# A helical minibinder against a Rho-binding antiterminator

Our starting design is a 78-residue minibinder that lays its second and third helices against its target, the Rho-binding antiterminator from Flammeovirgaceae.

Target: MDKIYQPINCSLYDYLEAAITKNETVQLLISVQEEKEQEIISKFKDLFTKKGEEFLVLENGSTIRLDQILFLNGINFKAQNYCSF

Starting design: NPLSKEQKKQIKEMRKLIDKILEKNKKKISKKKREKLRNIMFDHAEDMMRVVPDDDKKGYEKAKKRLIRMPKRYLRYQ

This is the structural model for those sequences.
Amino acid sequence: MDKIYQPINCSLYDYLEAAITKNETVQLLISVQEEKEQEIISKFKDLFTKKGEEFLVLENGSTIRLDQILFLNGINFKAQNYCSF
Amino acid sequence: NPLSKEQKKQIKEMRKLIDKILEKNKKKISKKKREKLRNIMFDHAEDMMRVVPDDDKKGYEKAKKRLIRMPKRYLRYQ
Repeated sequence: MDKIYQPINCSLYDYLEAAITKNETVQLLISVQEEKEQEIISKFKDLFTKKGEEFLVLENGSTIRLDQILFLNGINFKAQNYCSF
Repeated sequence: NPLSKEQKKQIKEMRKLIDKILEKNKKKISKKKREKLRNIMFDHAEDMMRVVPDDDKKGYEKAKKRLIRMPKRYLRYQ
């Protein structure tokens, strides 16, 4: 988490907003330190921004910086342009 | 599930809000991109109103606040 924050594409962000609204249980694959990956299965409470970085609040109250997210339910959203349609 | 009368009313109100916000930003976001964002926000508004109980005023206002943050993020990162 010592990397400079890289904003995620709008499609992934929109997906997270939808998941919060629908109270969906989502399977996340996230990047952790030293090139390791972690699977998390959770519902999402909210999104927030702090000092220019964006965070996802999980059901248990823990937070994930959005650029840690690799996959949502096995879907890789990295192919989308940032906030471009 | 079919939309209730109150849900249809709330969706109509949300769509008017969406159109107002996008019109305010017409110089910053191209017409083509505004139309795409509008469709995405319309879909979100419907999804939000389907899960907000008809008499839940706090839930409605929370949904509005979340909907409004979408164009703000789009402008920040385009």

Helix 2 runs from the target's terminal F85, past its D14 and A18, to its T21 and K22. Helix 3 offers R66, R69 and R73 to the target's acidic E17, D46 and E54. Every structure and binding outcome we discuss is computed, not measured.

## D43N + D47Y + Y77N

In the binder, D47 forms a salt bridge with target K22, Y77 rests on target P7, and D43 has no regular partner. The D43N + D47Y + Y77N mutant is predicted to bind far less avidly than the starting design, which we keep.

No reliable pose emerges. Losing the charge pair or the ring contact could be responsible, but we cannot separate them.

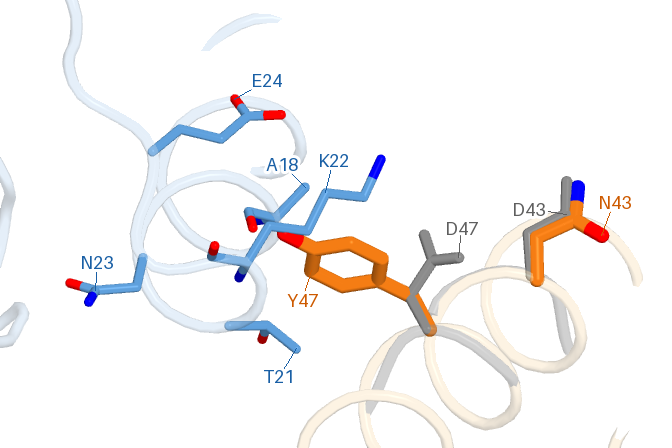
D47Y and D43N overlaid on the earlier pose near target T21 and K22, with old side chains gray, new ones orange and target residues blue. Here and below, any dashes link polar atoms that lie close in one sampled model; only those that persist from model to model count as bonds in the text.

## Y74M

Y74, on helix 3, lies against target C10, C83 and F85. Applied to this binder, Y74M is predicted to benefit binding, and we carry it forward.

The methionine finds no lasting contact, and binder L37 and I40 let go of target F85. The contacts do not explain this gain.

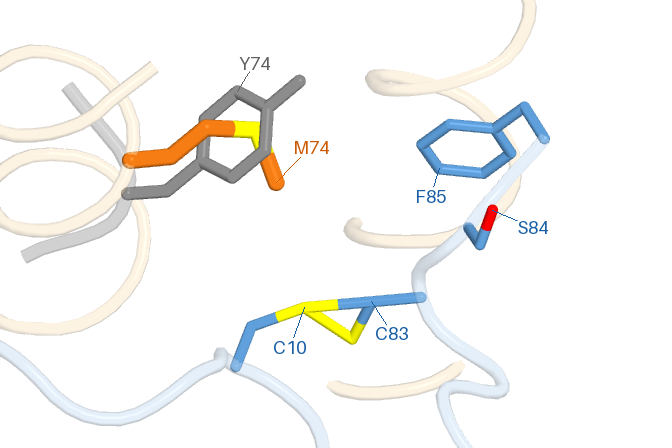
Y74M beside target C10, C83 and F85.

## K62V + R69W + R73M

Along helix 3, K62, R69 and R73 pair with target D46, E17 and E54, respectively, and the arginines also hydrogen-bond to the target's backbone. Should K62V + R69W + R73M be adopted, the target is expected to be held far more weakly, so we leave it.

The mutant cannot be placed with confidence, plausibly because hydrophobic side chains offer those acids no countercharge.

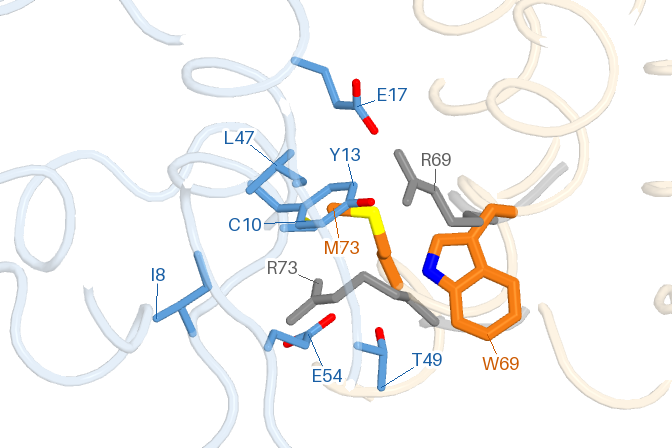
R73M and R69W overlaid on the earlier pose near target Y13, E17 and E54.

## N1S + M48L + K58E

M48, on helix 2, just grazes target T21, while the binder's terminal N1 and helix 3's K58 make no consistent contact. Evaluated computationally, N1S + M48L + K58E helps binding and becomes the best design so far.

L48 settles against target T21, and binder M70 reaches target E17, though binder H44 leaves target A18. Branched leucine may fit more snugly, but the other substitutions could contribute indirectly.

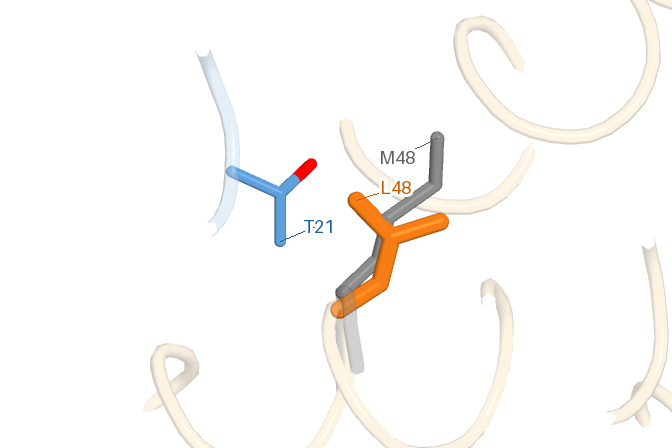
M48L beside target T21.

## R66Y + R69F + R73Y

Between them, these helix 3 arginines form salt bridges with target E17, D46 and E54 and hydrogen bonds with the target's backbone. With R66Y + R69F + R73Y, predicted binding weakens sharply, and we discard the mutant.

There is no dependable pose to inspect. Aromatic rings supply bulk, but probably cannot replace arginine's charge and flexible reach.

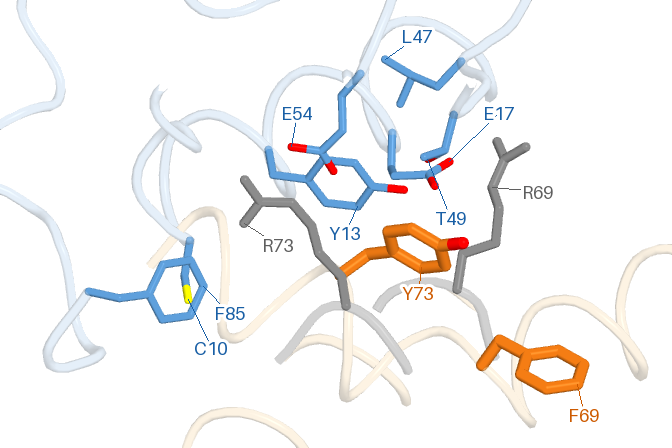
R73Y and R69F overlaid on the earlier pose near target Y13, E17 and E54.

## A63V + P71A + M74R

Staying on helix 3, A63 and P71 have no stable partners, while M74, in the current model, leans on target Y82 and C83. Here's the takeaway for A63V + P71A + M74R: predicted binding improves, and we keep all three.

The binder shifts. R74 meets target C10 and forms a salt bridge with target D14, V63 brushes target T21, and A71 stays out of contact. Binder K33, K36 and L37 gather around target F85 as helix 2 leaves target Y82. The new charge pair is an appealing explanation, although removing a proline may also steady the helix.

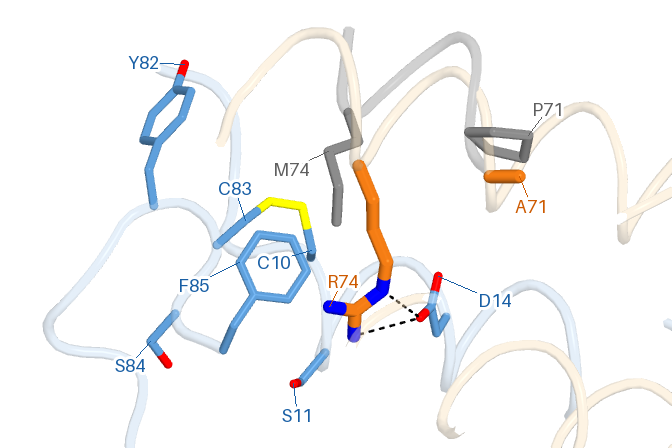
M74R and P71A with target C10, D14 and F85.

## R66Y + R73K + R74M

Binder R66 now pairs with target E17 and D46, R73 with target E54, and R74 with target D14. The R66Y + R73K + R74M mutant is predicted to bind far less avidly than the best design so far, which stands.

The model finds no convincing arrangement. Lysine preserves the charge at 73, but that may be too little when 66 and 74 turn neutral.

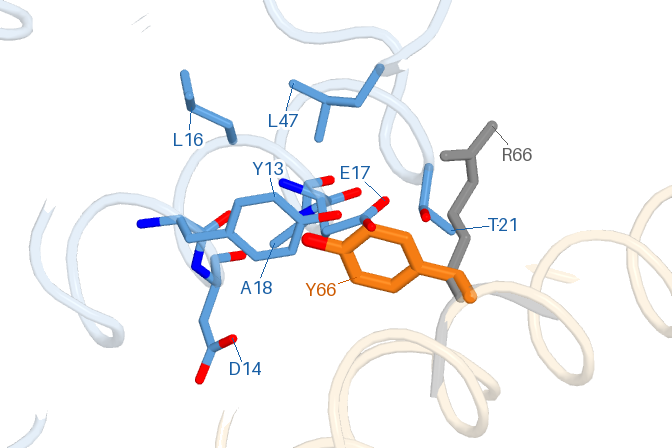
R66Y overlaid on the earlier pose near target E17 and T21.

## K36L

Over on helix 2, K36 lies against target F85. In this binder, K36L is predicted to be neutral for binding, so lysine stays.

Leucine touches the same ring. That suggests the contact relies on the hydrocarbon part of lysine, which leucine can imitate.

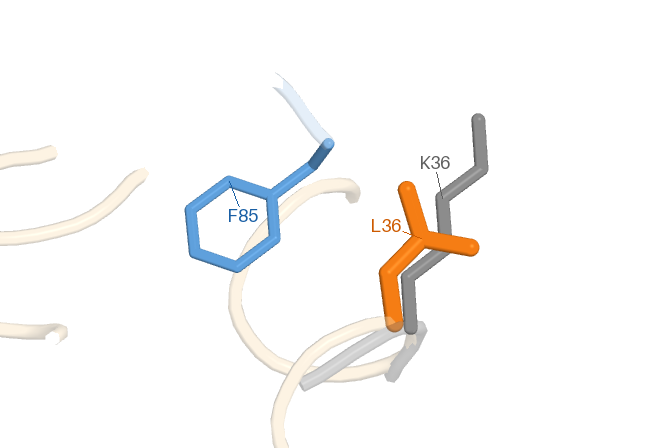
K36L beside target F85.

## L37K + R73F + Q78A

L37 on helix 2 and the binder's terminal Q78 both touch target F85. Binder R73 engages the target's I8 backbone, Y13 and E54. Should we adopt L37K + R73F + Q78A, the predicted hold on the target will be far weaker, so we decline.

The pose moves, and binder positions 33, 37 and 78 release target F85. F73 sits against target I8, C10 and Y13, but its ring cannot supply the hydrogen bond or salt bridge. Losses at either site could matter.

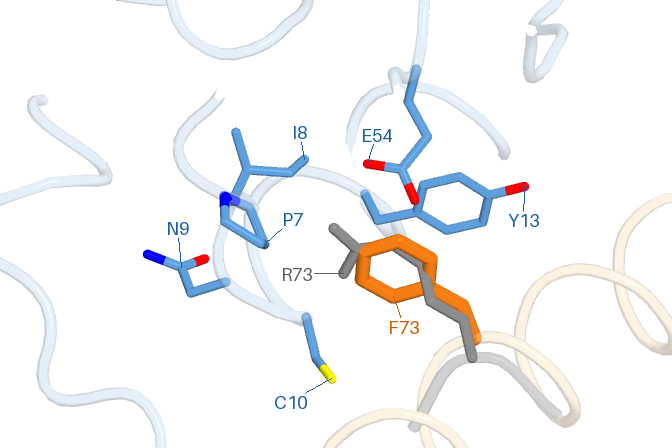
R73F among target I8, C10, Y13 and E54.

## K33H + R69K + R73N

K33 on helix 2 touches target F85, while binder R69 and R73 tie into the target's acids and backbone. In the calculations, K33H + R69K + R73N hurts binding, and we set it aside.

H33 keeps its contact. K69 still bonds to the backbone of target L47 but loses its salt bridges, and N73 retains only target Y13. Asparagine is probably too short, as well as uncharged, to do arginine's job, though it is not tested alone.

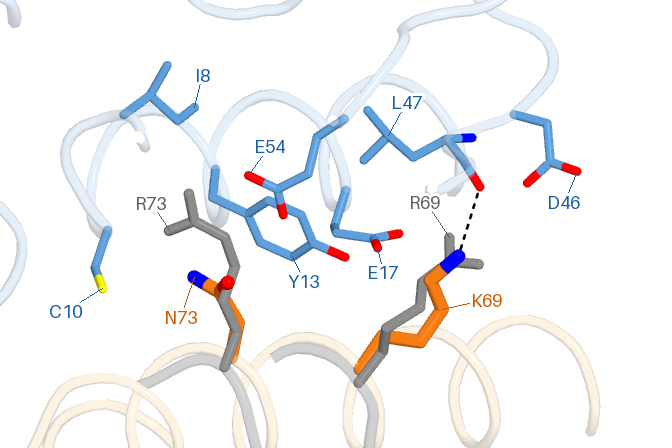
R73N and R69K with target Y13, E17, L47 and E54.

## I40L + L48V + R66E

On helix 2, I40 skims target D14 and F85, and L48 covers target A18 and T21. Binder R66 pairs with target E17 and D46. With I40L + L48V + R66E, modelled binding weakens, and nothing is carried forward.

L40 and V48 keep similar contacts, but binder H44 loses target D14. E66 gains a hydrogen bond to target T21 while placing a negative charge beside target E17, so repulsion is a likely contributor.

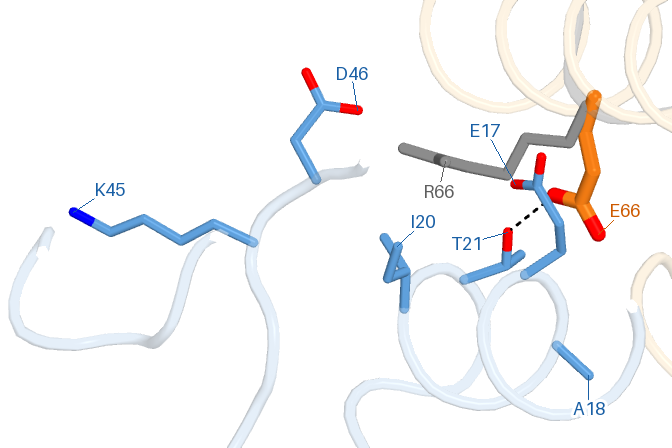
R66E near target E17, T21 and D46.

## K33S + L37S + R66L

Binder K33 and L37 flank target F85, and R66 rests on target I20 alongside its salt bridges. The takeaway for K33S + L37S + R66L is that predicted binding deteriorates greatly, and we drop it.

The small serines largely give up target F85, while L66 touches target E17 and T21 without any charge pairing. In the shifted pose, binder R73 picks up target D14 and E17, apparently without making up for the losses.

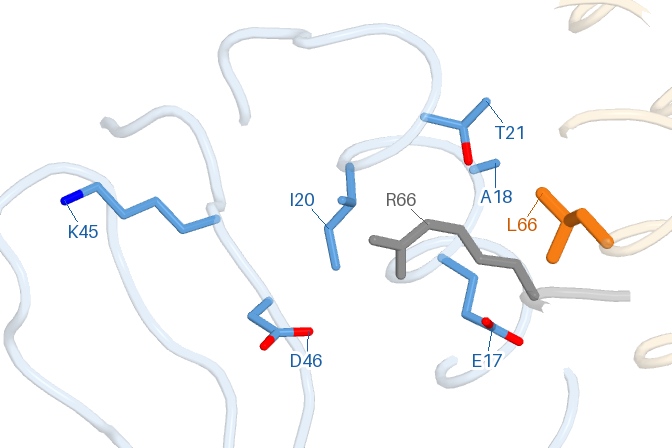
R66L near target E17, I20 and T21.

## H44Y

H44, on helix 2, sits against target D14 and hydrogen-bonds to it. The H44Y mutant is expected to bind about as well as the best design so far, and histidine remains.

Tyrosine keeps the packing without the hydrogen bond, so that bond may be worth little.

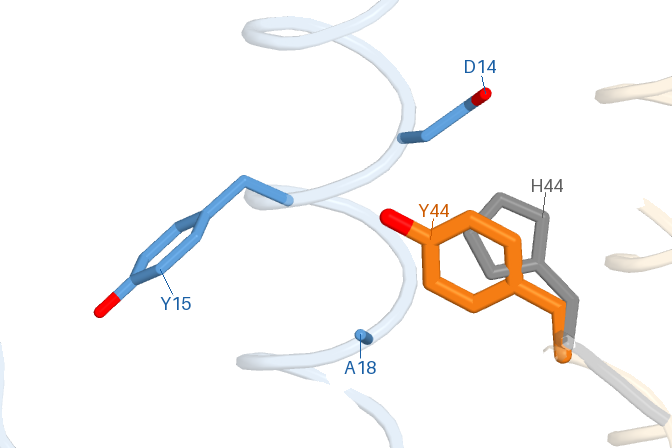
H44Y beside target D14, Y15 and A18.

## H44Q

What about glutamine in place of that same histidine facing target D14? Applied here, H44Q is predicted to be neutral for binding, and we make no change.

Glutamine only grazes the aspartate. Taken with the tyrosine result, this suggests that neither the ring nor the hydrogen bond is essential.

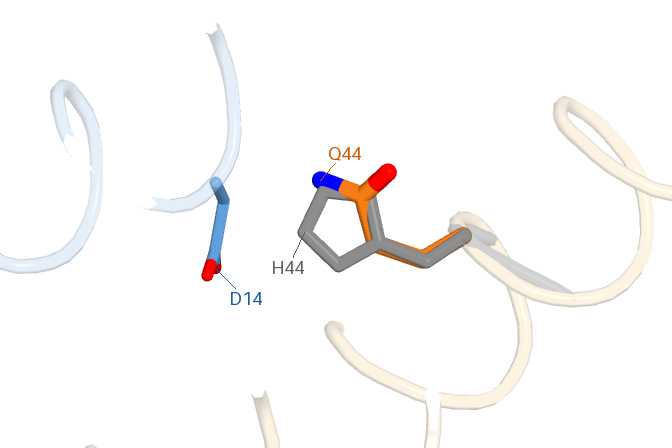
H44Q beside target D14.

## R15K + Y60F + I68V

R15 lies on helix 1, Y60 and I68 on helix 3, and none consistently touches the target. Should R15K + Y60F + I68V be adopted, the target is predicted to be held more tightly. This becomes the best design so far.

The new side chains also stay off the interface, so contacts give us no explanation. A change in how the binder's own helices pack is one possibility.

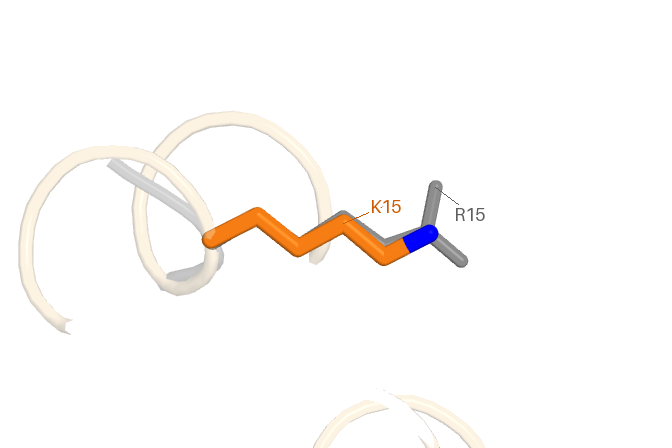
R15K, with no target residue near enough to draw.

## L37I + V63N + R69Q

Binder L37 touches target F85, and V63 brushes target T21. Binder R69 pairs with target E17 and D46 and hydrogen-bonds to the target's Y13 and L47 backbone. When modelled, L37I + V63N + R69Q hurts binding, so we pass it over.

I37 and N63 preserve their contacts, but Q69 only skims target Y13 and E17, and binder V51 leaves target T21. Losing the charge at 69 is a plausible cause.

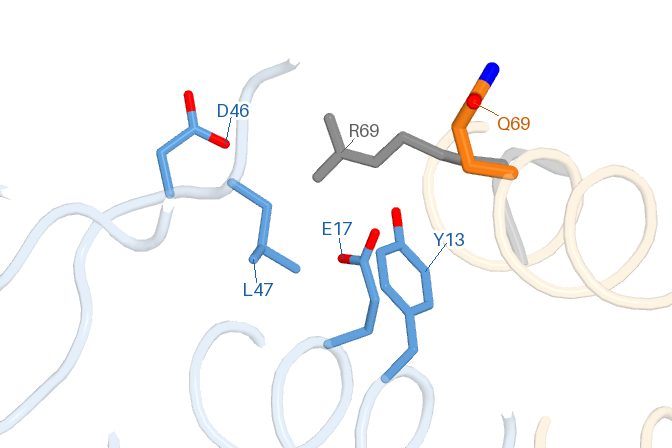
R69Q near target Y13, E17, D46 and L47.

## L37D + H44D + M70H

Binder L37 meets target F85, H44 bonds to target D14, and helix 3's M70 lies across target D14 and E17. With L37D + H44D + M70H, computed binding weakens severely, and we keep none of them.

D37 abandons the ring, and D44 brings a like charge close to target D14. H70 hydrogen-bonds to that aspartate, but binder R66 loses its salt bridges. The added acids probably suit neither the hydrophobic spot nor the acidic one.

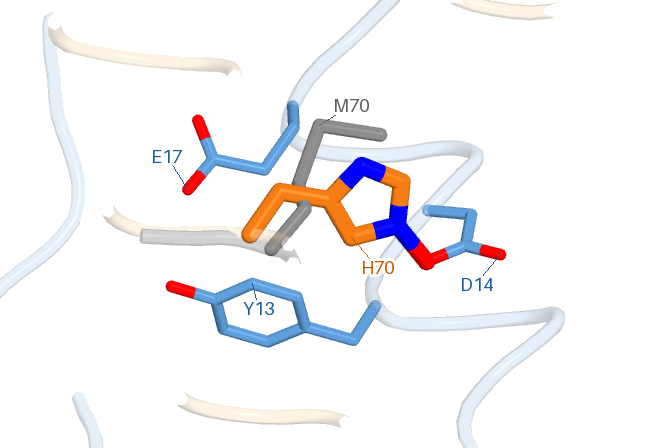
M70H beside target Y13, D14 and E17.

## R69K

Now we change binder R69 alone, with its links to target Y13, E17, D46 and L47. Here's the takeaway for R69K: predicted binding holds steady, and arginine stays.

Lysine makes only glancing contact with target Y13, E17 and L47, so a nearby positive charge may be enough. This also hints that the earlier K33H + R69K + R73N result owes more to its other substitutions.

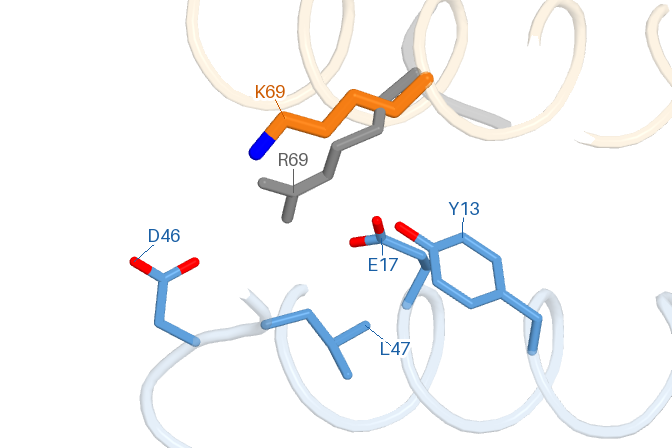
R69K near target Y13, E17, D46 and L47.

## L48G + R73K + Y77F

Binder L48 covers target A18 and T21, R73 holds the target's E54 and I8 backbone, and Y77 rests on target P7 and C83. The L48G + R73K + Y77F mutant is predicted to bind far less avidly than the best design so far, and is not kept.

F77 retains its partners, and K73 keeps the salt bridge but loses the backbone bond. G48 hardly reaches target T21, and binder R66 loses its salt bridges. Glycine may both remove packing and loosen helix 2, though lysine could share the blame.

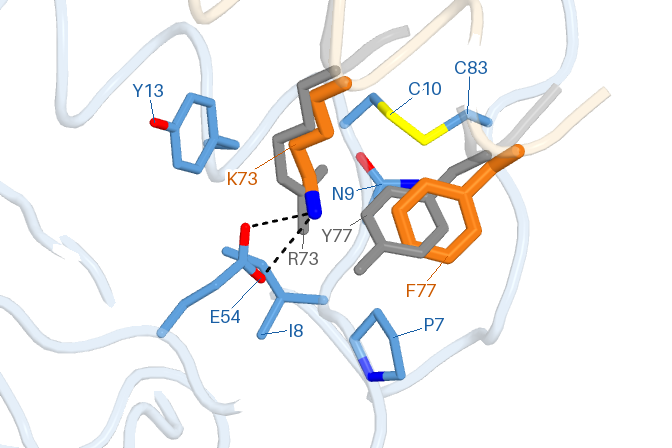
R73K and Y77F with target P7, I8, E54 and C83.

## What this target wants

The best design overall carries N1S + R15K + M48L + K58E + Y60F + A63V + I68V + P71A + Y74R. It is predicted to bind far better than the start, with a confidently modelled interface.

Final design: SPLSKEQKKQIKEMKKLIDKILEKNKKKISKKKREKLRNIMFDHAEDLMRVVPDDDKEGFEKVKKRLVRMAKRRLRYQ

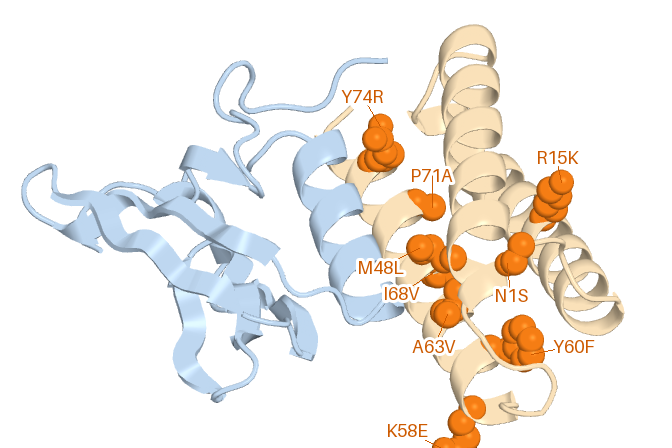
The final complex, with the target pale blue, the binder pale orange and side chains that differ from the start as orange spheres.

Above all, the predictions favor positive charge along helix 3: arginines at 66 and 69 for target E17 and D46, at 73 for the target's E54 and I8 backbone, and at 74 for target D14. Lysine is tolerated at 69. Every mutant that replaces R66 or R73 fares worse, though each carries other substitutions too.

Around those charges, the models favor hydrophobic packing: leucine at 48 against target A18 and T21, a nonpolar residue at 37 against target F85, and a ring at 77 over target P7. Binder position 36 accepts lysine or leucine, and 44 accepts histidine, tyrosine or glutamine.

The predictions argue against acids at 44 or 66, charged residues at 37, very small side chains at 37 or 48, and trading the interface arginines for hydrophobic bulk.